Q: The target is a RidA family protein, with this sequence: MSGVRQISSGSSFEALAGYSRAVVDGDWIHVSGTTGFDYLDMSIVDDAVQQTHQCFSNISAALAQADASLDDVVRVRYLLSDASLFAQVAPIFGHYFARARPAATAMVVGLIDPRMKIEIEVTARRGASSGA

The starting minibinder is: MDFEELAEILREEYGEDASYFGNEETGIETVFVREEEDTDDGYYIRHIVLVRNKDDPDNVRVYTVEGRRRR

Predicted structure:
């Protein structure tokens, strides 16, 4: 019997690469790197600001399936395709994480699809926001 | 419609959960609102985001990002 639960977003990449949108291990929720794709139809817009909002929408949907929210996020990693994007998107990070204020890393890396401008990875702990 | 003025109006109801950001380099401006609503089995968190470029002010895009925590 597995001690963890897998969460799917319906993305074809999950089946292809053998990963889950998120893994729930007790109160801990490990969300895979999440992109600006709309995973229902695999479309992605060209704009970094819009991709960032889509990332947070996808993450929030995954967390909700584990009875958690963005307020429960304790660790975040931002993967940007170019350093010039940070000024455009950092205020968005501040909005979504105004309550949670997670430990954060931001870095510039090559992303798997050249259309991707940002990928976001989070770890949440169910109940983290209630201690605040 | 002036986004900065809209955010000031929204701050009357939402306080610090409403804000404005304008990026002068790109021309992109954003109004953010966070709201919460209690439900029978938890509460519902909604982020409402309006985005436009100042050069195309009639083209407003709206994002709603929703989450839910169970009690």
């Amino acid at each position: 019997m597995s001690g963890v639960r897998q969460i799917s977003s319906g993305s074809s990449f999950e089946a292809l690469a053998g990963y889950s949108r998120a893994v729930v291990d007790g109160d801990w929720i490990h969300v895979s790197g999440t992109t600006g794709f709309d995973y229902l139809d695999m479309s992605i817009v060209d704009d970094a600001v819009q991709q960032t909002h889509q990332c947070f929408s996808n993450i929030s949907a995954a967390l909700a399936q584990a009875d958690a929210s963005l307020d429960d996020v304790v660790r975040v990693r931002y993967l940007l395709s170019d350093a010039s994007l940070f000024a455009q998107v950092a205020p968005i990070f501040g909005h979504y994480f105004a309550r949670a204020r997670p430990a954060a890393t931001a870095m510039v890396v090559g992303l798997i699809d050249p259309r991707m401008k940002i990928e976001i990875e989070v770890t949440a702990r169910r109940g983290a926001s209630s201690g605040a | 419609m002036d986004f900065e003025e809209l955010a000031e109006i929204l701050r009357e109801e939402y306080g610090e959960d409403a804000s404005y950001f304008g990026n002068e380099e790109t021309g992109i401006e954003t109004v953010f609102v966070r709201e919460e609503e209690d439900t029978d089995d938890g509460y519902y968190i909604r982020h409402i985001v309006l985005v436009r470029n100042k050069d195309d002010p009639d083209n407003v895009r709206v994002y709603t990002v929703e989450g839910r925590r169970r009690r």

A: Every structure and binding change here is a computed prediction for that variant, not a measurement.

Q: Does F21M leave the binder binding better or worse than the starting design?

A: Neither; predicted binding is about equal. On the binder's first strand, Phe21 rests against the target's Pro91. Methionine keeps that contact and reaches His95, while binder Glu66 loses a backbone hydrogen bond to target Ser60. Either hydrophobic side chain seems to serve, and the starting design remains the current lead.

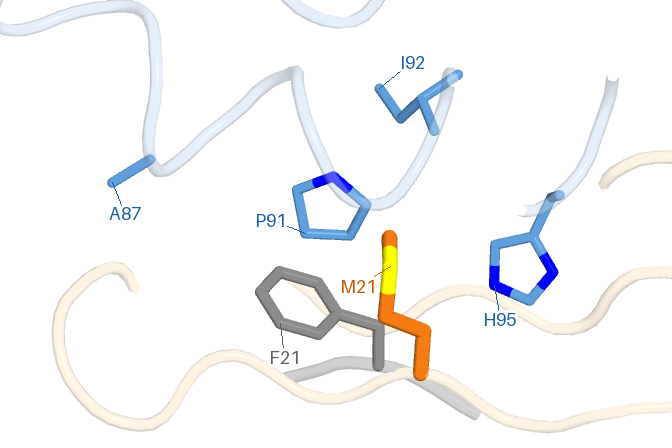
F21M beside Pro91, Ile92 and His95, with the old side chain gray, the new one orange and target residues blue. Only one of the repeated predictions is pictured each time, with dashes for its possible hydrogen bonds; only those that persist from model to model count as bonds in the text.

Q: Would you keep or drop a candidate with F21K and V33I?

A: Drop it; predicted binding suffers. The model cannot place this binder with confidence, so there are no new contacts to interpret. A charged lysine may suit the target's Pro91 poorly, but binder Val33, which grazes target His95 from the second strand, changes too, so the cause is uncertain.

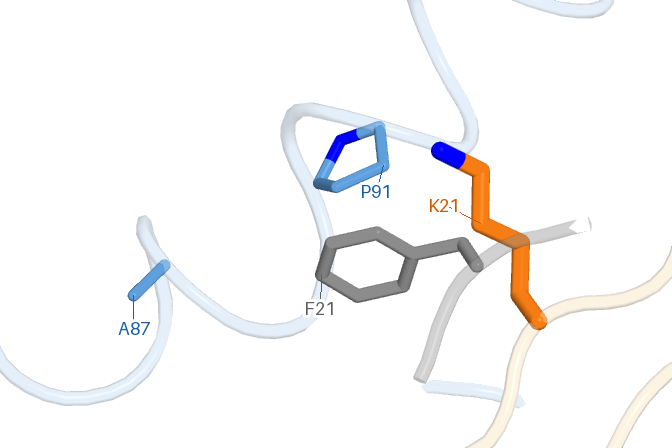
F21K with the target's Ala87 and Pro91.

Q: Where does D17N with V65L stand against the current lead?

A: Ahead in predicted binding, so it becomes the current lead. In a binder loop, Asn17 replaces the aspartate's salt bridge to target Arg99 with a hydrogen bond. On the fourth strand, Leu65 keeps valine's contacts with the target's Phe56, Ser57 and Tyr96 and adds Ser60. The longer side chain may fill this helical surface better, though the edits cannot be credited separately.

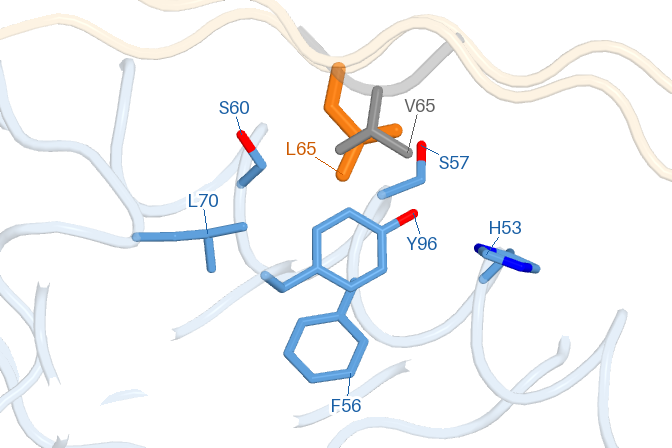
V65L among the target's Phe56, Ser57, Ser60 and Tyr96.

Q: Does E66P make the binder stick better?

A: Yes, it improves predicted binding and is carried forward. Binder Glu66, in the loop after the fourth strand, only brushes the target's Ser60 and Ala64. Proline settles against both, and against Ala61. Its compact, nonpolar ring probably suits these small helix residues, and it may also steady the loop.

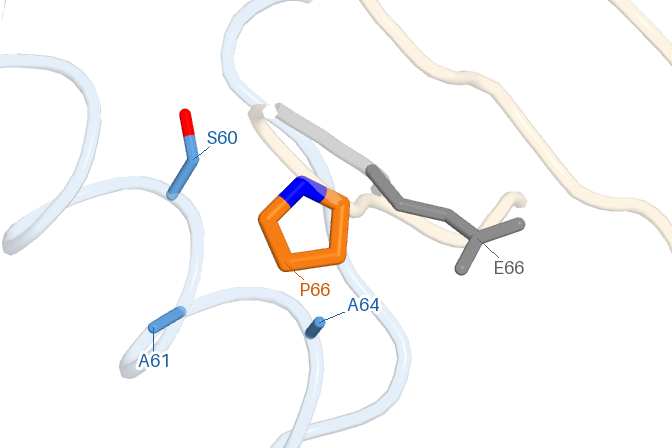
E66P with the target's Ser60, Ala61 and Ala64.

Q: Up, down or flat after R69N?

A: Predicted binding goes down, so arginine stays. Binder Arg69, near the chain's end, hardly meets target Ser129, whereas asparagine hydrogen-bonds to the target's Ser69 and Ser129. However, binder Arg68 loses its backbone bond to that Ser69, and binder Arg70 its salt bridge to target Asp27. The new bonds may not repay the disturbance next door.

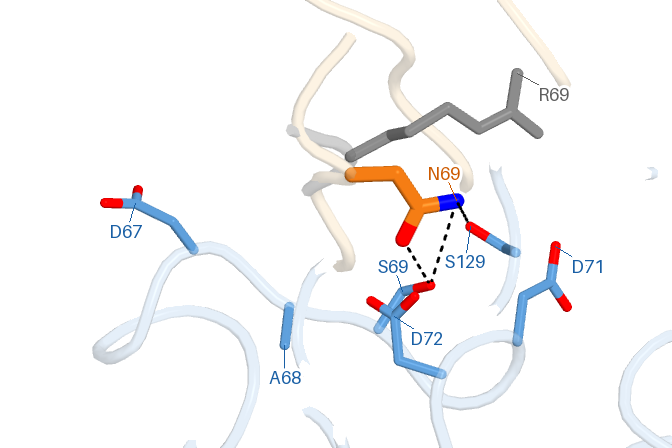
R69N near the target's Ser69, Asp71, Asp72 and Ser129.

Q: Is the P66G candidate worse than the current lead?

A: Yes, it is predicted to be far worse. Glycine makes a backbone hydrogen bond to target Ser60 but gives up proline's packing along that helix. Binder Arg68 also loses contacts with the target's Asp67 and Ala68. This fits the idea that proline supplies both surface contact and stiffness, so it stays.

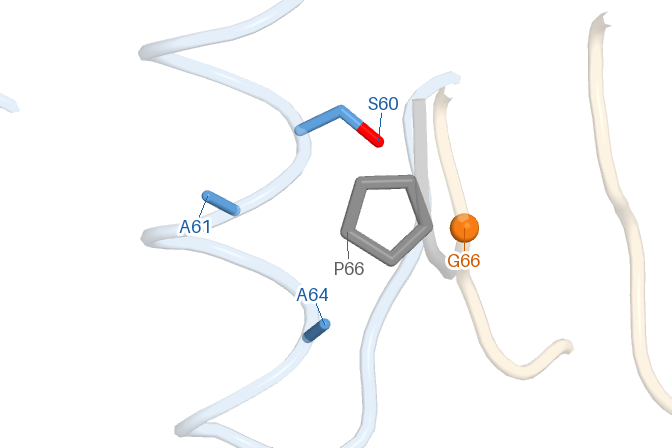
P66G alongside the target's Ser60, Ala61 and Ala64.

Q: Is binding better or worse with R34F?

A: Much worse in the prediction, and the edit is dropped. Arg34, on the binder's second strand, forms a salt bridge with target Asp71 and lies against target Arg99 despite their like charges. Phenylalanine still touches Arg99 but cannot pair with Asp71, and binder Asn17 loses its hydrogen bond to Arg99. The salt bridge seems worth more than relief from the repulsion.

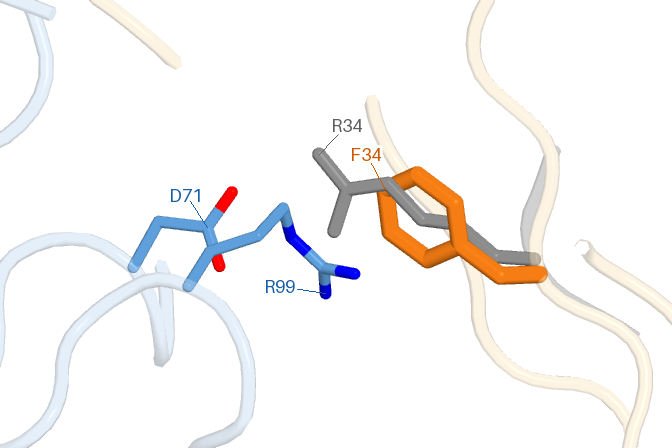
R34F with the target's Asp71 and Arg99.

Q: Keep or drop I28T with Y63L?

A: Keep it as the current lead; predicted binding improves. On the binder's second strand, Thr28 preserves isoleucine's contact with target Val49 and adds a hydrogen bond to Asp47. On the fourth, Leu63 still meets target His53 but gives up tyrosine's contact with Gln54 and its bond to the Gln50 backbone. Meanwhile binder Thr30 gains a hydrogen bond to His53, and binder Arg61 one to Gln54. The smaller leucine may let its neighbours settle closer, though this pair alone cannot show that.

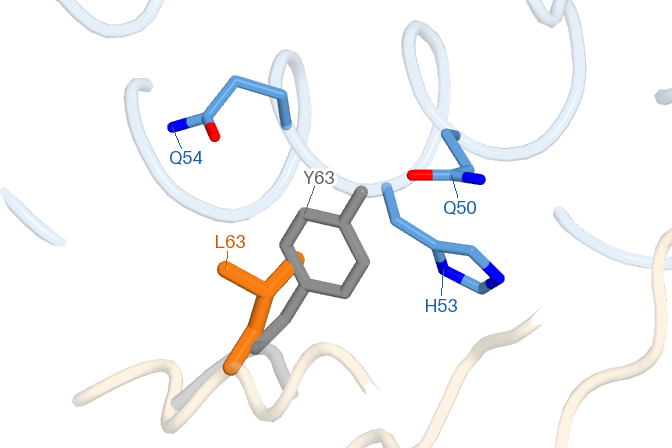
Y63L beside the target's Gln50, His53 and Gln54.

Q: Where does the reversal L63Y stand?

A: Far behind the current lead in predicted binding, so leucine stays. Tyrosine recovers its contacts with the target's Gln50 and Gln54, but the hydrogen bonds from binder Thr30 and Arg61 disappear. This isolates position 63: with Thr28 present, leucine matters, probably because the bulkier ring obstructs its neighbours' interactions.

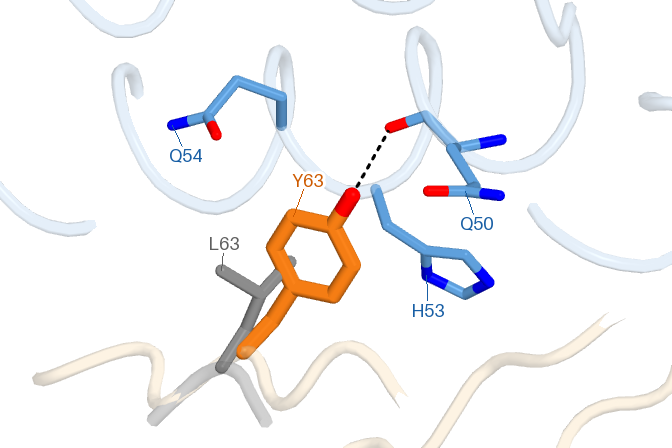
L63Y with the target's Gln50, His53 and Gln54.

Q: Do R34I and V49R together help the binder stick?

A: No, predicted binding is far worse, and both are dropped. No reliable arrangement of the complex emerges. Isoleucine cannot reproduce binder Arg34's salt bridge to target Asp71, and arginine puts a long, charged group on the third strand, where binder Val49 rests against target His53. Either could be responsible.

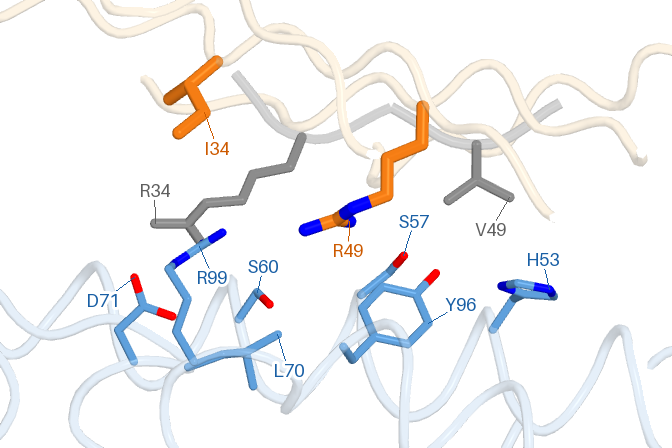
V49R and R34I with the target's His53, Asp71, Tyr96 and Arg99.

Q: Up, down or flat for T30E with P66E?

A: Sharply down in the prediction, so neither is kept. On the binder's second strand, Glu30 retains threonine's hydrogen bond to target His53, but also brings a charge against the target's hydrophobic Val49 and Ile92. Binder Glu66 trades proline's packing for a backbone bond to target Ser60. Since that undoes an earlier gain, Glu30 cannot be judged alone.

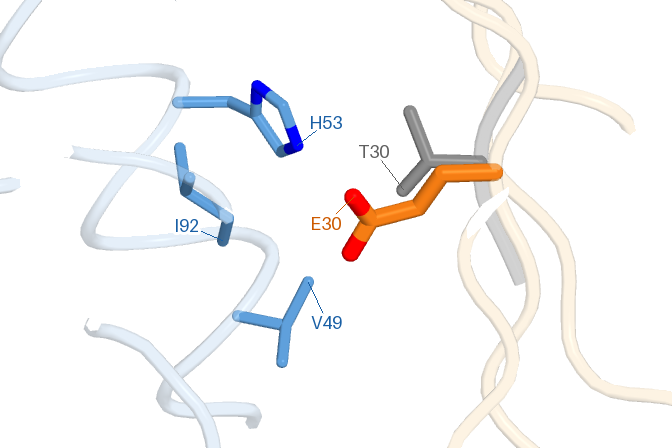
T30E among the target's Val49, His53 and Ile92.

Q: Is R69L worse than the current lead?

A: Yes, predicted binding is worse, and the edit is dropped. Leucine lies against target Asp71, where the binder's arginine only skimmed Ser129. Both replacements at this position remove a positive charge near the target's Asp71 and Asp72, so longer-range attraction may matter, although the direct contacts do not establish it.

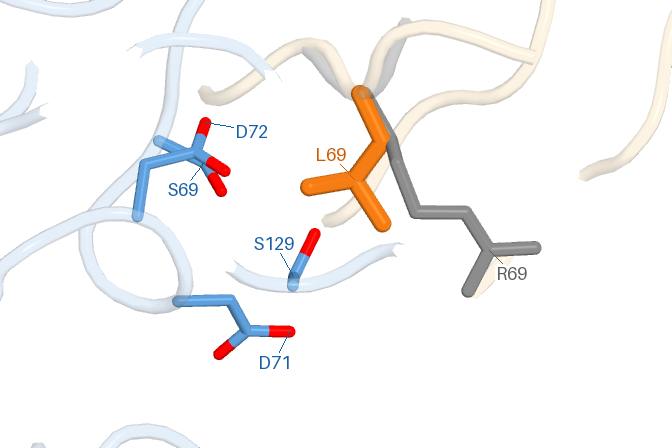
R69L near the target's Ser69, Asp71, Asp72 and Ser129.

Q: Is binding better or worse with R34W and G67S?

A: Far worse by prediction, so the current lead stands. The binder's placement becomes uncertain. Tryptophan removes the charge that pairs with target Asp71. Serine adds a side chain at binder Gly67, a loop residue just grazing the target's Ala64, Ala68 and Ser69. Their effects cannot be separated here.

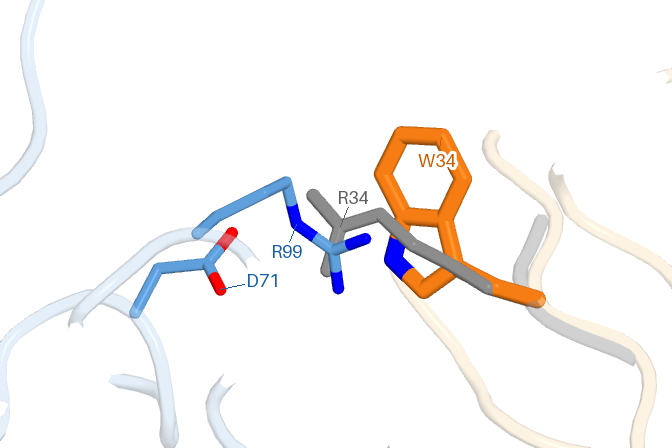
R34W beside the target's Asp71 and Arg99.

Q: Would you keep R34E with V49I?

A: Drop it; predicted binding suffers badly, again without a trustworthy model of the complex. Binder Glu34 might complement target Arg99, but would probably repel Asp71. Binder Ile49 is only a modest enlargement beside target His53, so charge reversal is the likelier cause, though unproven.

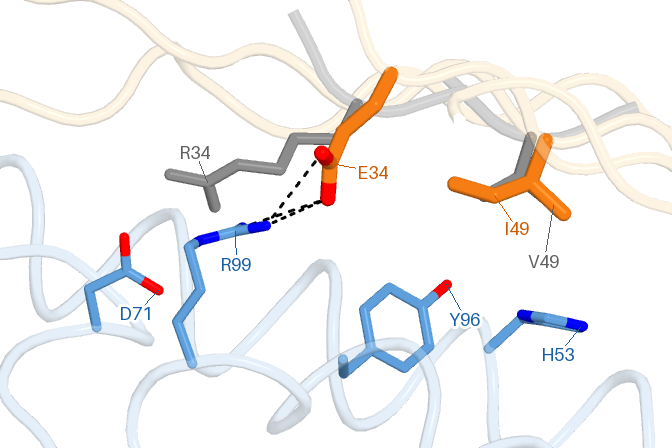
R34E and V49I with the target's His53, Asp71, Tyr96 and Arg99.

Q: Where does R34W stand by itself?

A: Far behind in predicted binding, and it is dropped. The model again finds no convincing placement, so tryptophan does this damage without G67S. As with phenylalanine, an aromatic ring seems a poor substitute for the positive charge facing target Asp71.

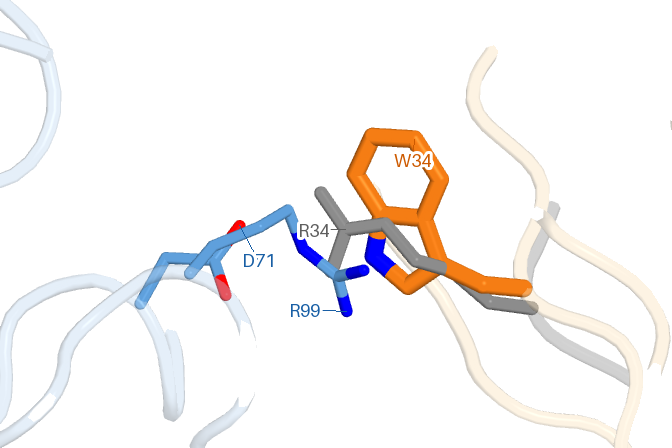
R34W with the target's Asp71 and Arg99.

Q: Does L65I make the binder stick better?

A: No, predicted binding is much worse, so leucine stays. Isoleucine keeps the target's Ser57 and Tyr96 but loses Phe56 and Ser60, and binder Pro66 comes away from its helix contacts. The two side chains are the same size, which points to shape. Isoleucine, like the original valine, branches next to the backbone and may lack leucine's reach.

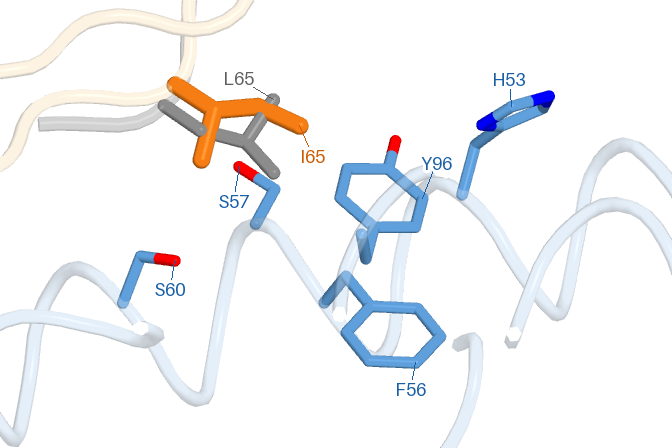
L65I among the target's Phe56, Ser57, Ser60 and Tyr96.

Q: Up, down or flat after T30S?

A: Up in the prediction, making this the current lead. Serine keeps threonine's hydrogen bond and packing with target His53. On the binder's first strand, Phe21 gains contact with target Gln88, and Asn23 with target Val49 and Gln88. Removing a methyl group may let the sheet sit closer while preserving the useful hydroxyl.

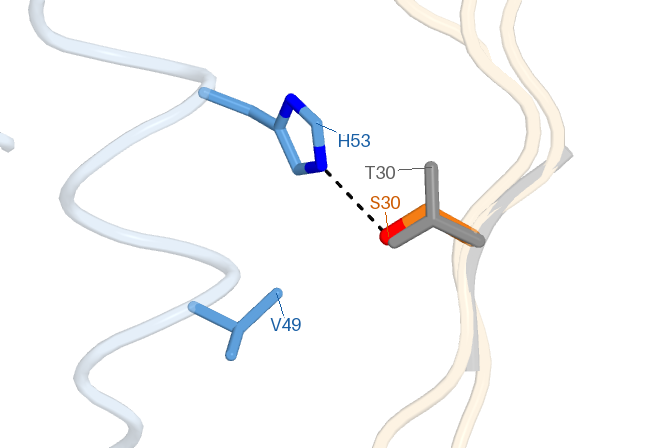
T30S beside the target's Val49 and His53.

Q: Is the candidate with H47L and R68K worse than the current lead?

A: Yes, it is predicted to be worse and is dropped. On the binder's third strand, Leu47 still touches target Tyr96 but cannot make histidine's hydrogen bond to His95. Binder Lys68 preserves arginine's salt bridge to target Asp67 and its backbone bonds to Ala68 and Ser69. That makes H47L the likelier cause, though it is not tested alone.

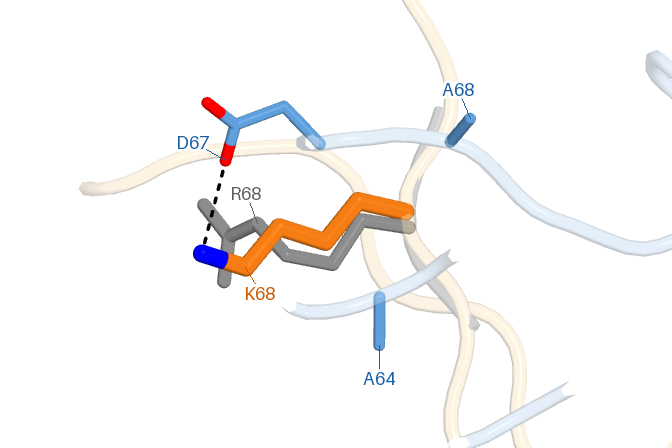
R68K near the target's Ala64, Asp67 and Ala68.

Q: Is binding better or worse with R34K and V51F?

A: Far worse in the prediction, so neither is kept. Binder Lys34 retains the salt bridge to target Asp71 but loses contact with Arg99, as does binder Asn17. On the third strand, Phe51 meets the target's Gln50 and His53 just as valine does, while binder Ser30 loses its packing against His53. Positive charge alone may be insufficient at 34, or the larger ring may crowd the helix.

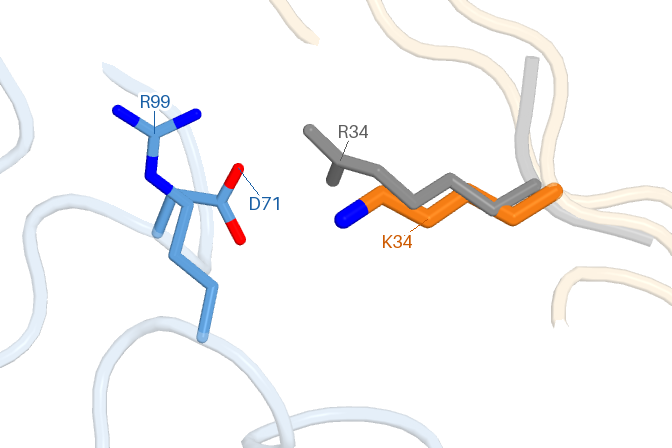
R34K with the target's Asp71 and Arg99.

Q: Which design comes out best overall?

A: The one carrying D17N, I28T, T30S, Y63L, V65L and E66P. It has a confidently modelled interface and is predicted to bind far better than the start. Its sequence is: MDFEELAEILREEYGENASYFGNEETGTESVFVREEEDTDDGYYIRHIVLVRNKDDPDNVRVLTLPGRRRR

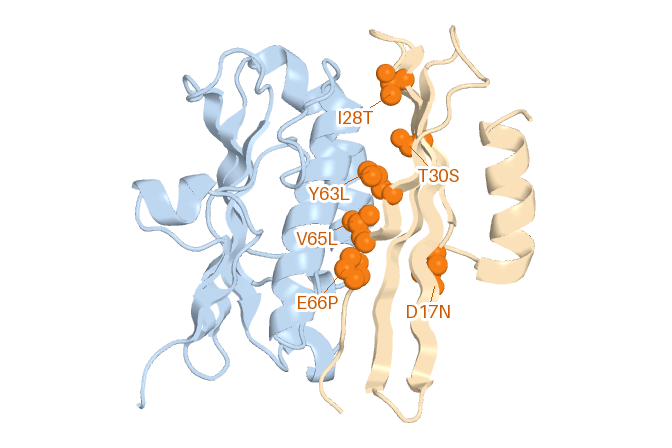
The whole final complex, with the target pale blue, the binder pale orange and side chains that differ from the start as orange spheres.

Q: What does this target want from a binder?

A: The predictions favor a sheet that fits closely against the target's helices. Around target His53, they favor modest binder side chains: a small hydroxyl at 30 and leucine rather than tyrosine at 63. Binder Leu65 reaches the target's Phe56 and Tyr96, and Pro66 lies along Ser60, Ala61 and Ala64. Binder Phe21 and Phe32 cover the patch around target Pro91, Ile92 and His95, and methionine is tolerated at 21.

Among polar contacts, the predictions most consistently favor binder Arg34 facing target Asp71 and Arg99. They also favor keeping binder Arg69 and, less certainly, His47 with its bond to target His95. Binder Asn17 and Thr28 supply hydrogen bonds, but their individual value is unresolved.

The edits to avoid, by these predictions, are replacing Arg34, putting isoleucine at 65, swapping Pro66 for a flexible residue, and adding bulk or new hydrogen bonds at the expense of neighbouring contacts.